Substitutions in a nanobody against a flavin reductase-like protein

The target was a flavin reductase-like domain-containing protein from Eubacteriales, possibly a single domain of it. Its site combined a largely helical stretch with neighboring strands and loops, offering aromatic, polar and charged side chains.

Target sequence: MHQFQSYPIDLLELNPFTKLSDEWMIITSGNQDKVNGMTASWGGLGVLWGQNTAFIFVRENRYTREFIDNGDSFSCTFFDKKYKNDLKYFGVVSGRQEDKFKTSGLNVNYSNDVPFVDEGNFVLICRKMAAVPITEAHFLNPEIKEKWYSGKEENNFHTMYVGEITEILAR

Starting nanobody: QLQLVESGGGLVQAGGSLRLSCTASGSKGNMGWFRQGPGKEREFVAYIVDDGSVVYYADSVKGRFTISRDNAKNTLYLQMNSLKSEDTAVYYCAALYSVDDELSVWGKGTRVTVSS

The two are predicted to dock like this:
Amino acid sequence: MHQFQSYPIDLLELNPFTKLSDEWMIITSGNQDKVNGMTASWGGLGVLWGQNTAFIFVRENRYTREFIDNGDSFSCTFFDKKYKNDLKYFGVVSGRQEDKFKTSGLNVNYSNDVPFVDEGNFVLICRKMAAVPITEAHFLNPEIKEKWYSGKEENNFHTMYVGEITEILAR
Amino acid sequence: QLQLVESGGGLVQAGGSLRLSCTASGSKGNMGWFRQGPGKEREFVAYIVDDGSVVYYADSVKGRFTISRDNAKNTLYLQMNSLKSEDTAVYYCAALYSVDDELSVWGKGTRVTVSS
Repeated sequence: MHQFQSYPIDLLELNPFTKLSDEWMIITSGNQDKVNGMTASWGGLGVLWGQNTAFIFVRENRYTREFIDNGDSFSCTFFDKKYKNDLKYFGVVSGRQEDKFKTSGLNVNYSNDVPFVDEGNFVLICRKMAAVPITEAHFLNPEIKEKWYSGKEENNFHTMYVGEITEILAR
Repeated sequence: QLQLVESGGGLVQAGGSLRLSCTASGSKGNMGWFRQGPGKEREFVAYIVDDGSVVYYADSVKGRFTISRDNAKNTLYLQMNSLKSEDTAVYYCAALYSVDDELSVWGKGTRVTVSS
């Protein structure tokens, strides 16, 4: 049985572009009483305010946003490709009416009270540092706003959450 | 351009059954059934992966509804048994291509009314 272990960030060898766009992640937030998660393939890894940082993007209407807004933390869990169908499910189904963990059979685990998905193989544990709403006025290229924030998504902008990476778990 | 056409809706008594169909005009992917009841937001019903090997159900329909697909016919099905009045809704078929809200195609819906 492989257990999650703390992983030193200085030893990471990964390509964030393919890790995000091809592997995807489940963003998880909440506490021992209630947890929710959603799949995302957009994000960033970097350094901001002197901290190792994860940048995540969550639309205003996603149920997970309420959990992130109401708490101090979130996690990003990455998976072996055999879980890809579960990730697709987490990306399109709302947790507002559905317990996605129960339905999928994926399990919640915790690190210092921060929930994450136990079936993952690489986990970023994050402390929330900032929430930066994207608004219509921020688009310098109107084609981006038209493609992603029109029609059914009219006014459904993303908020960028900026999280300090406090722990990396790997197995 | 992908088009989805639902059929099989109608009026049925509580405890009865209906089978919904959704025919796709083109390429396949993961697909699902969603519904919108009177005065409610659209909600998840059932979801099936592209090769049919994995299915997911909302708790409210588990054990009563069965999702399936016939990829040779580009058709998605929803068998609805033991129908209840709360199942009254417009049922939508959807083909889902992307995880980041690059959702692709929804049908126009088929109405199911369950009378007592």

All structures and outcomes were computed, not measured by experiment. Each mutant was made from, and compared with, the best design so far, called the reference. Numbering runs sequentially along each chain, not by an antibody scheme, and every substitution was in the binder.

The first mutant changed valine 99 to isoleucine and leucine 103 to alanine. Val99 had rested against target Trp24, Thr39 and Gly91, while Leu103 had no consistent partner. Our model suggested that the pair did not appreciably affect recognition, so the reference stayed. Ile99 touched the same residues and Ala103 remained unengaged, so the extra carbon at 99 apparently found nothing new.

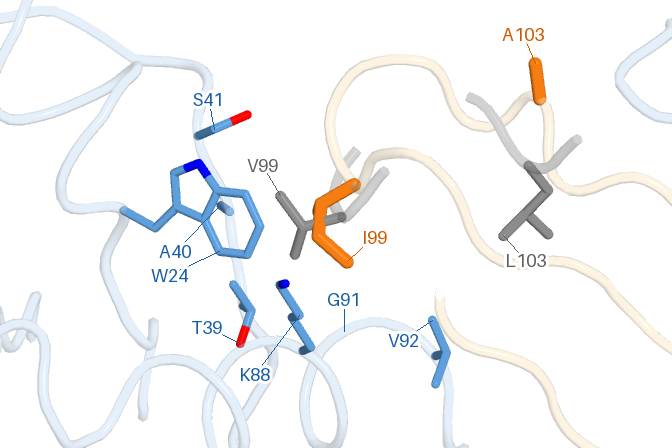
Valine 99 to isoleucine and leucine 103 to alanine, with old side chains gray, new ones orange, and target residues including Trp24, Thr39 and Gly91 blue. Only one of the repeated predictions is pictured each time, with dashes for its possible hydrogen bonds; the text counts only contacts that most of the models share.

Next came leucine 96 to phenylalanine, at a position touching target Val92. Predicted binding rose, and this mutant became the reference. Phe96 kept the same partner, although binder Val99 lost contact with target Gly91. The broader ring may have covered the nonpolar valine more fully.

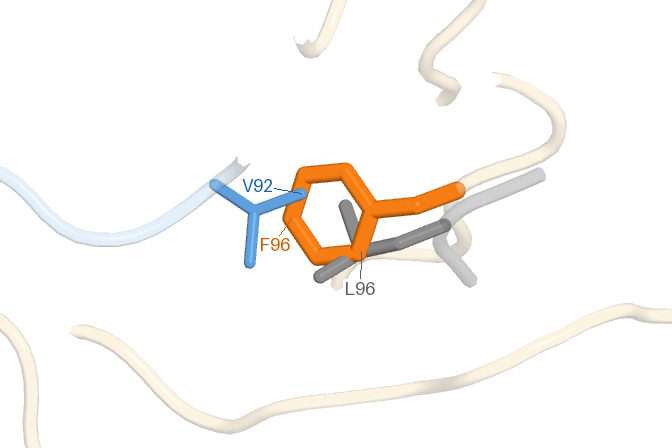
Leucine 96 to phenylalanine, beside target Val92.

Valine 54 to serine was paired with glutamate 102 to glycine. Val54 had leaned on target Asn85, and Glu102 had formed a salt bridge with target Arg59. Computed affinity stood far above that of the reference, and both substitutions were kept. Ser54 hydrogen-bonded to Asn85, while Gly102 made no lasting contact. Elsewhere, binder Ser53 also bonded to Asn85, binder Asp50 paired with target Lys88, and binder Ser104 gained a backbone hydrogen bond to target Lys152. A hydroxyl probably suited the asparagine's amide, and glycine may have let its loop settle, but their contributions could not be separated.

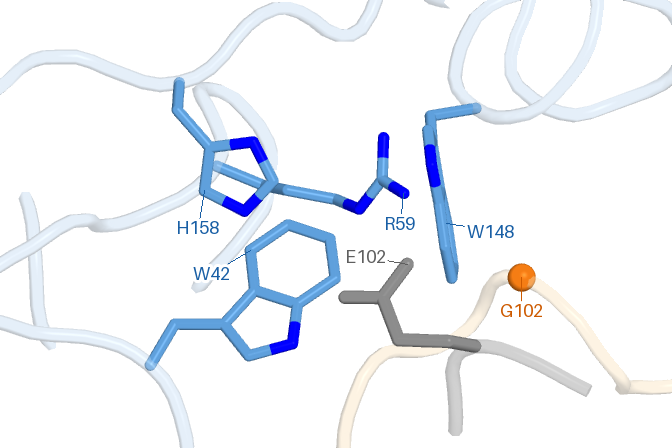
Glutamate 102 to glycine, with target Trp42, Arg59, Trp148 and His158.

Another mutant combined tyrosine 47 to asparagine with aspartate 101 to serine. Tyr47 had lain against target Lys88, Tyr89 and Val92, and Asp101 had formed a salt bridge with target Arg59. For this mutant, binding was expected to be weaker than the reference's. Asn47 only grazed Tyr89 and Val92, while Ser101 traded the salt bridge for a backbone hydrogen bond and contact with target Trp148. Lost aromatic packing was a plausible cause, though either substitution could have contributed.

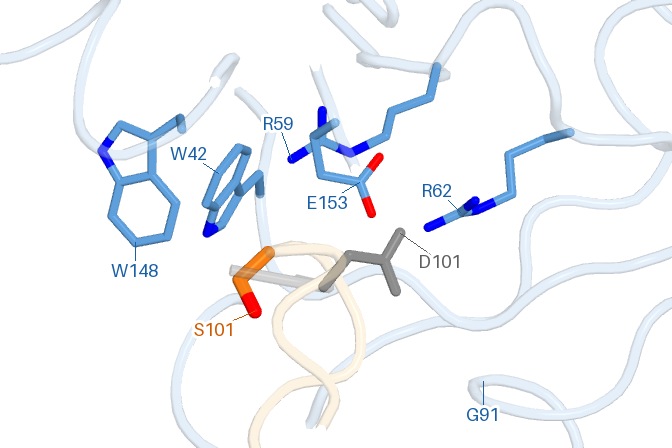
Aspartate 101 to serine, near target Arg59 and Trp148.

Aspartate 100 to phenylalanine replaced a residue hydrogen-bonded to target Ser41 and Trp42. The model suggested that this greatly hindered recognition. Phe100 lay against target Trp24, Thr39, Ala40 and Ser41 without those bonds. Nonpolar contact apparently could not replace the polar interactions.

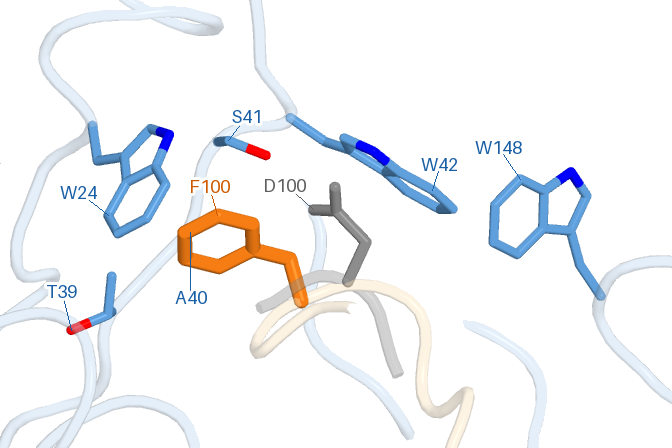
Aspartate 100 to phenylalanine, among target Trp24, Ser41 and Trp42.

Aspartate 100 to leucine altered the same partner of target Ser41 and Trp42. Modelled binding dropped sharply. Leu100 touched the residues that phenylalanine had, while binder Val99 shifted its contacts and binder Asp50 lost its bridge to target Lys88. With a smaller hydrophobe also faring badly, the missing carboxylate seemed a likelier cause than ring size.

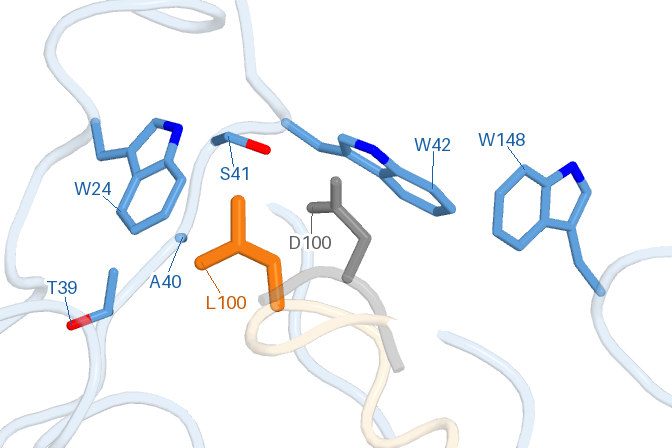
Aspartate 100 to leucine, among target Trp24, Ser41 and Trp42.

Tyrosine 47 to histidine changed the ring lying against target Lys88, Tyr89 and Val92. Predicted affinity stood far below that of the reference. His47 kept Tyr89 and Val92 but lost Lys88, which binder Asn30 now touched. The smaller, more polar ring probably covered this surface less well.

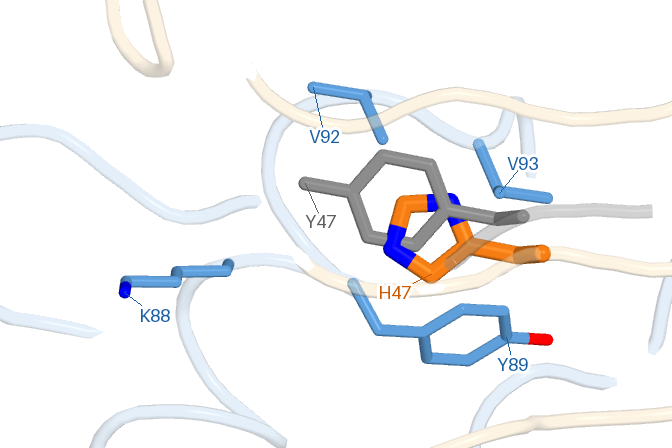
Tyrosine 47 to histidine, with target Lys88, Tyr89 and Val92.

Asparagine 30 to proline replaced a residue that only brushed target Lys88. This mutant was expected to bind more weakly than the reference. Pro30 brushed Lys88 too, so the contacts did not explain the result. Proline may have constrained the backbone unfavorably.

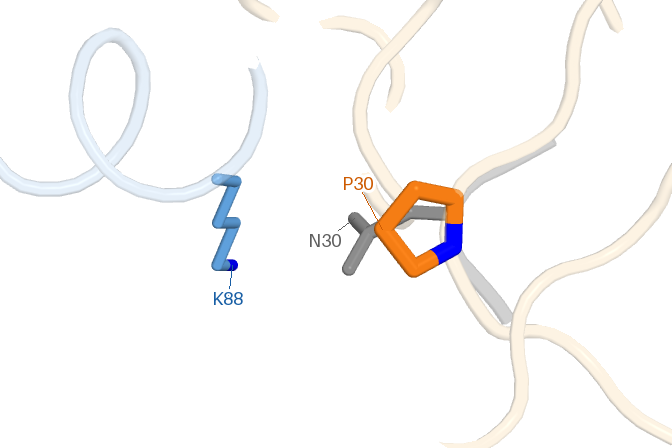
Asparagine 30 to proline, near target Lys88.

Tyrosine 56 to tryptophan came with valine 99 to tyrosine. Tyr56 had hydrogen-bonded to the backbone of target Asn85 and Asp86 and to the Asp86 side chain, while touching target Tyr89, Thr103 and Ser104. Val99 had touched target Trp24 and Thr39. Our model suggested that recognition was severely hindered. Trp56 contacted Asn85, Tyr89 and Thr103 without the hydrogen bonds, and Tyr99 met target Trp24 and Lys88. Losing the hydroxyl at 56 was a likely cost, although added bulk at 99 could also have mattered.

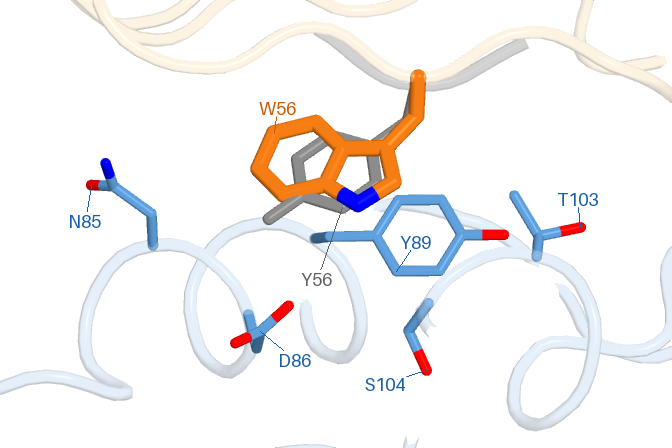
Tyrosine 56 to tryptophan, with target Asn85, Asp86 and Tyr89.

Aspartate 101 to arginine was combined with serine 104 to aspartate. Asp101 had paired with target Arg59, and binder Ser104 had hydrogen-bonded to target Lys152. Computed binding rose, making this the new reference. Arg101 lay against target Val92 and bonded to its backbone, while Asp104 scarcely reached Lys152. Binder Asp100 gave up its bond to target Ser41 and now engaged target Arg59, Arg62 and His158, and binder Ser98 gained contact with target Trp148. The benefit may have come from this wider rearrangement of the loop, and neither substitution could be credited alone.

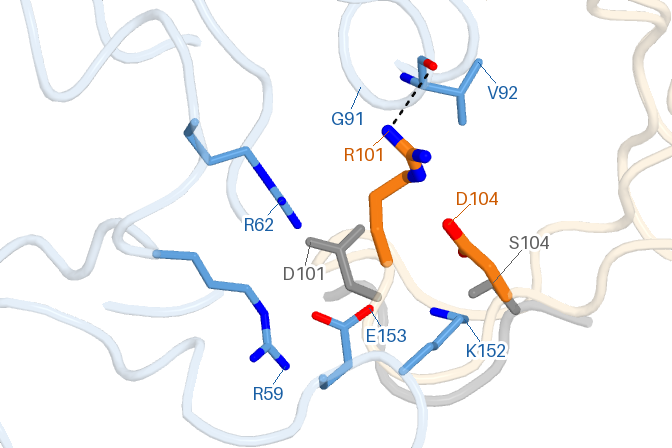
Aspartate 101 to arginine and serine 104 to aspartate, with target Arg59, Val92 and Lys152.

Valine 49 to tryptophan was then joined with aspartate 100 to phenylalanine. Val49 had sat against target Asn85 and Lys88. Asp100 had touched target Trp42, with a salt bridge to Arg59, a backbone hydrogen bond to Arg62 and a hydrogen bond to His158. Modelled affinity stood far below the reference's. The binder could not be placed reliably, so no new contacts could be read. Crowding at 49 may have compounded the loss of the aspartate.

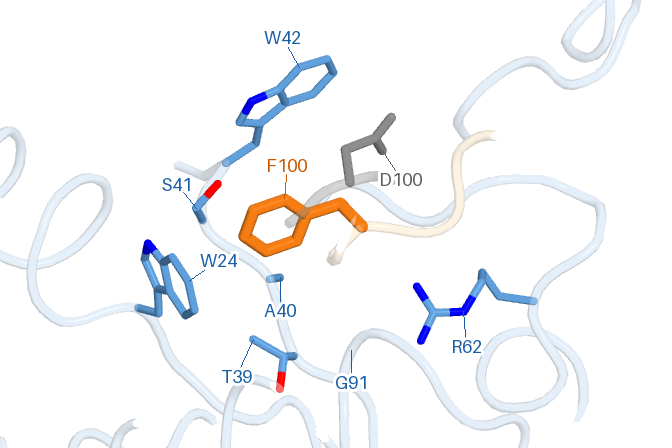
Aspartate 100 to phenylalanine, with target Trp24, Trp42 and Arg62.

Aspartate 100 to phenylalanine was also paired with glycine 102 to arginine. Asp100 had held the same polar network, while Gly102 had skimmed target Arg59, Trp148, Lys152 and Glu153. For this mutant, expected binding was much weaker than the reference's. Phe100 settled against target Trp24, Thr39, Ala40 and Ser41, and Arg102 touched Glu153 without a salt bridge. The lost network probably dominated, leaving the arginine's own effect unknown.

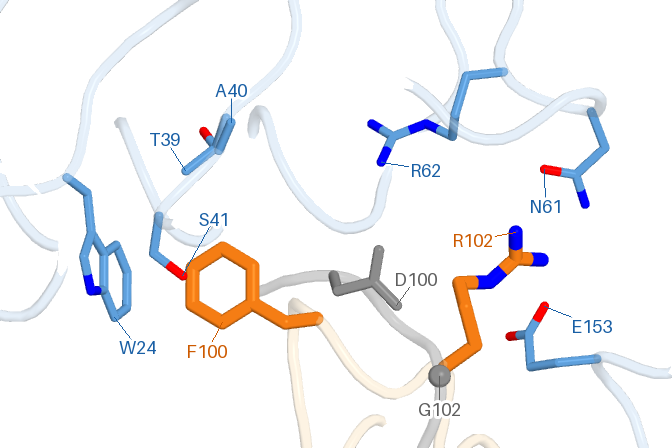
Aspartate 100 to phenylalanine and glycine 102 to arginine, with target Trp24, Ser41 and Glu153.

Valine 49 to tryptophan was next combined with serine 53 to alanine. Val49 had touched target Asn85 and Lys88, and Ser53 had hydrogen-bonded to Asn85. The model suggested that these substitutions greatly impaired recognition. Again no reliable placement emerged. Both mutants carrying Trp49 behaved this way, hinting that it was too large, but it was never tested alone.

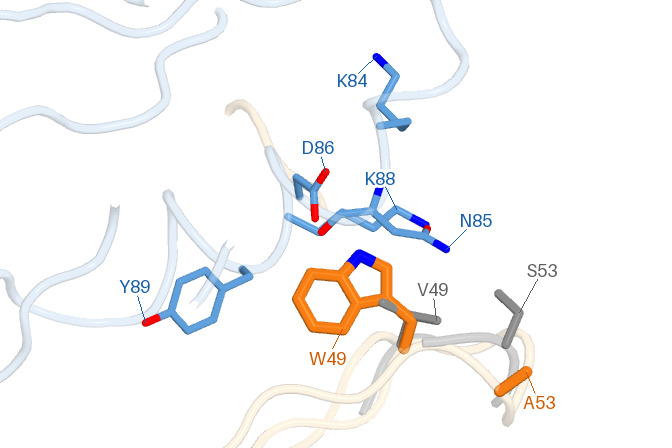
Valine 49 to tryptophan and serine 53 to alanine, overlaid on the reference's pose near target Asn85 and Lys88.

Tyrosine 47 to glycine changed the residue resting on target Lys88, Tyr89 and Val92. Predicted binding fell steeply. Gly47 had no stable contact with the target, supporting the inference from asparagine and histidine that this patch favored a large aromatic side chain.

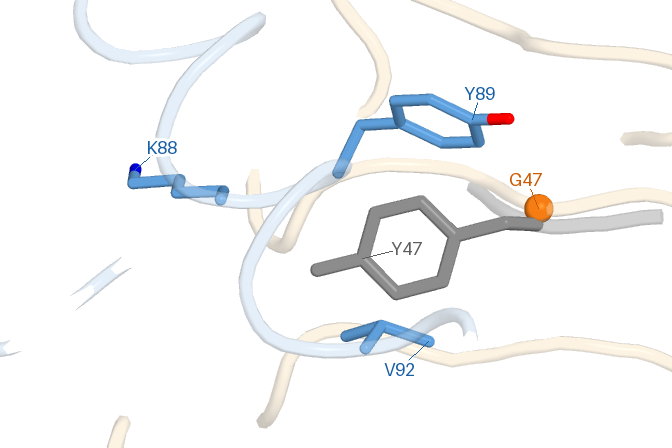
Tyrosine 47 to glycine, with target Lys88, Tyr89 and Val92.

Aspartate 100 to phenylalanine was tried alone in the current reference, where Asp100 engaged target Trp42, Arg59, Arg62 and His158. Computed affinity stood far below that of the reference. Phe100 again lay against target Trp24, Thr39, Ala40 and Ser41, and binder Ser98 and Val99 lost contacts. The aspartate apparently remained important even after its partners had changed.

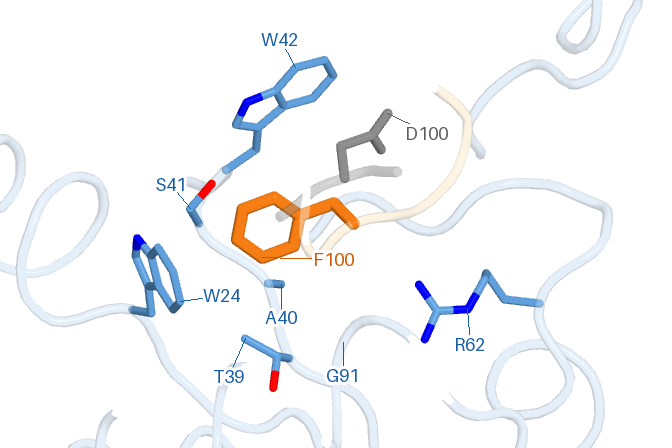
Aspartate 100 to phenylalanine, near target Trp24, Trp42 and Arg62.

The best design overall carried valine 54 to serine, leucine 96 to phenylalanine, aspartate 101 to arginine, glutamate 102 to glycine and serine 104 to aspartate. It was predicted to bind far better than the starting nanobody, with a confidently modelled interface.

Final sequence: QLQLVESGGGLVQAGGSLRLSCTASGSKGNMGWFRQGPGKEREFVAYIVDDGSSVYYADSVKGRFTISRDNAKNTLYLQMNSLKSEDTAVYYCAAFYSVDRGLDVWGKGTRVTVSS

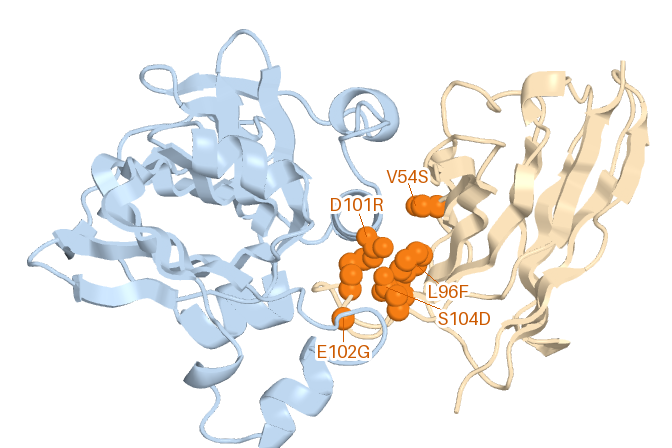
The final complex, with the target pale blue, the binder pale orange, and side chains differing from the start as orange spheres.

Along the target's helical stretch, the predictions favored aromatic cover of Tyr89 and Val92, supplied by binder Phe44, Tyr47, Tyr56 and Phe96. Around it they favored polar partners: binder Ser53, Ser54 and Tyr56 bonding at target Asn85 and Asp86, and binder Asp50 and Asp59 pairing with target Lys88 and Lys102, respectively.

In the binder's long loop, they favored aspartate at 100 facing target Arg59 and His158, with valine or isoleucine at 99. Arg101, Gly102 and Asp104, like Ser54, were supported only as members of pairs. The predictions argued against hydrophobic residues at binder position 100, smaller residues at 47 and proline at 30, and less certainly against tryptophan at 49 or 56 and tyrosine at 99.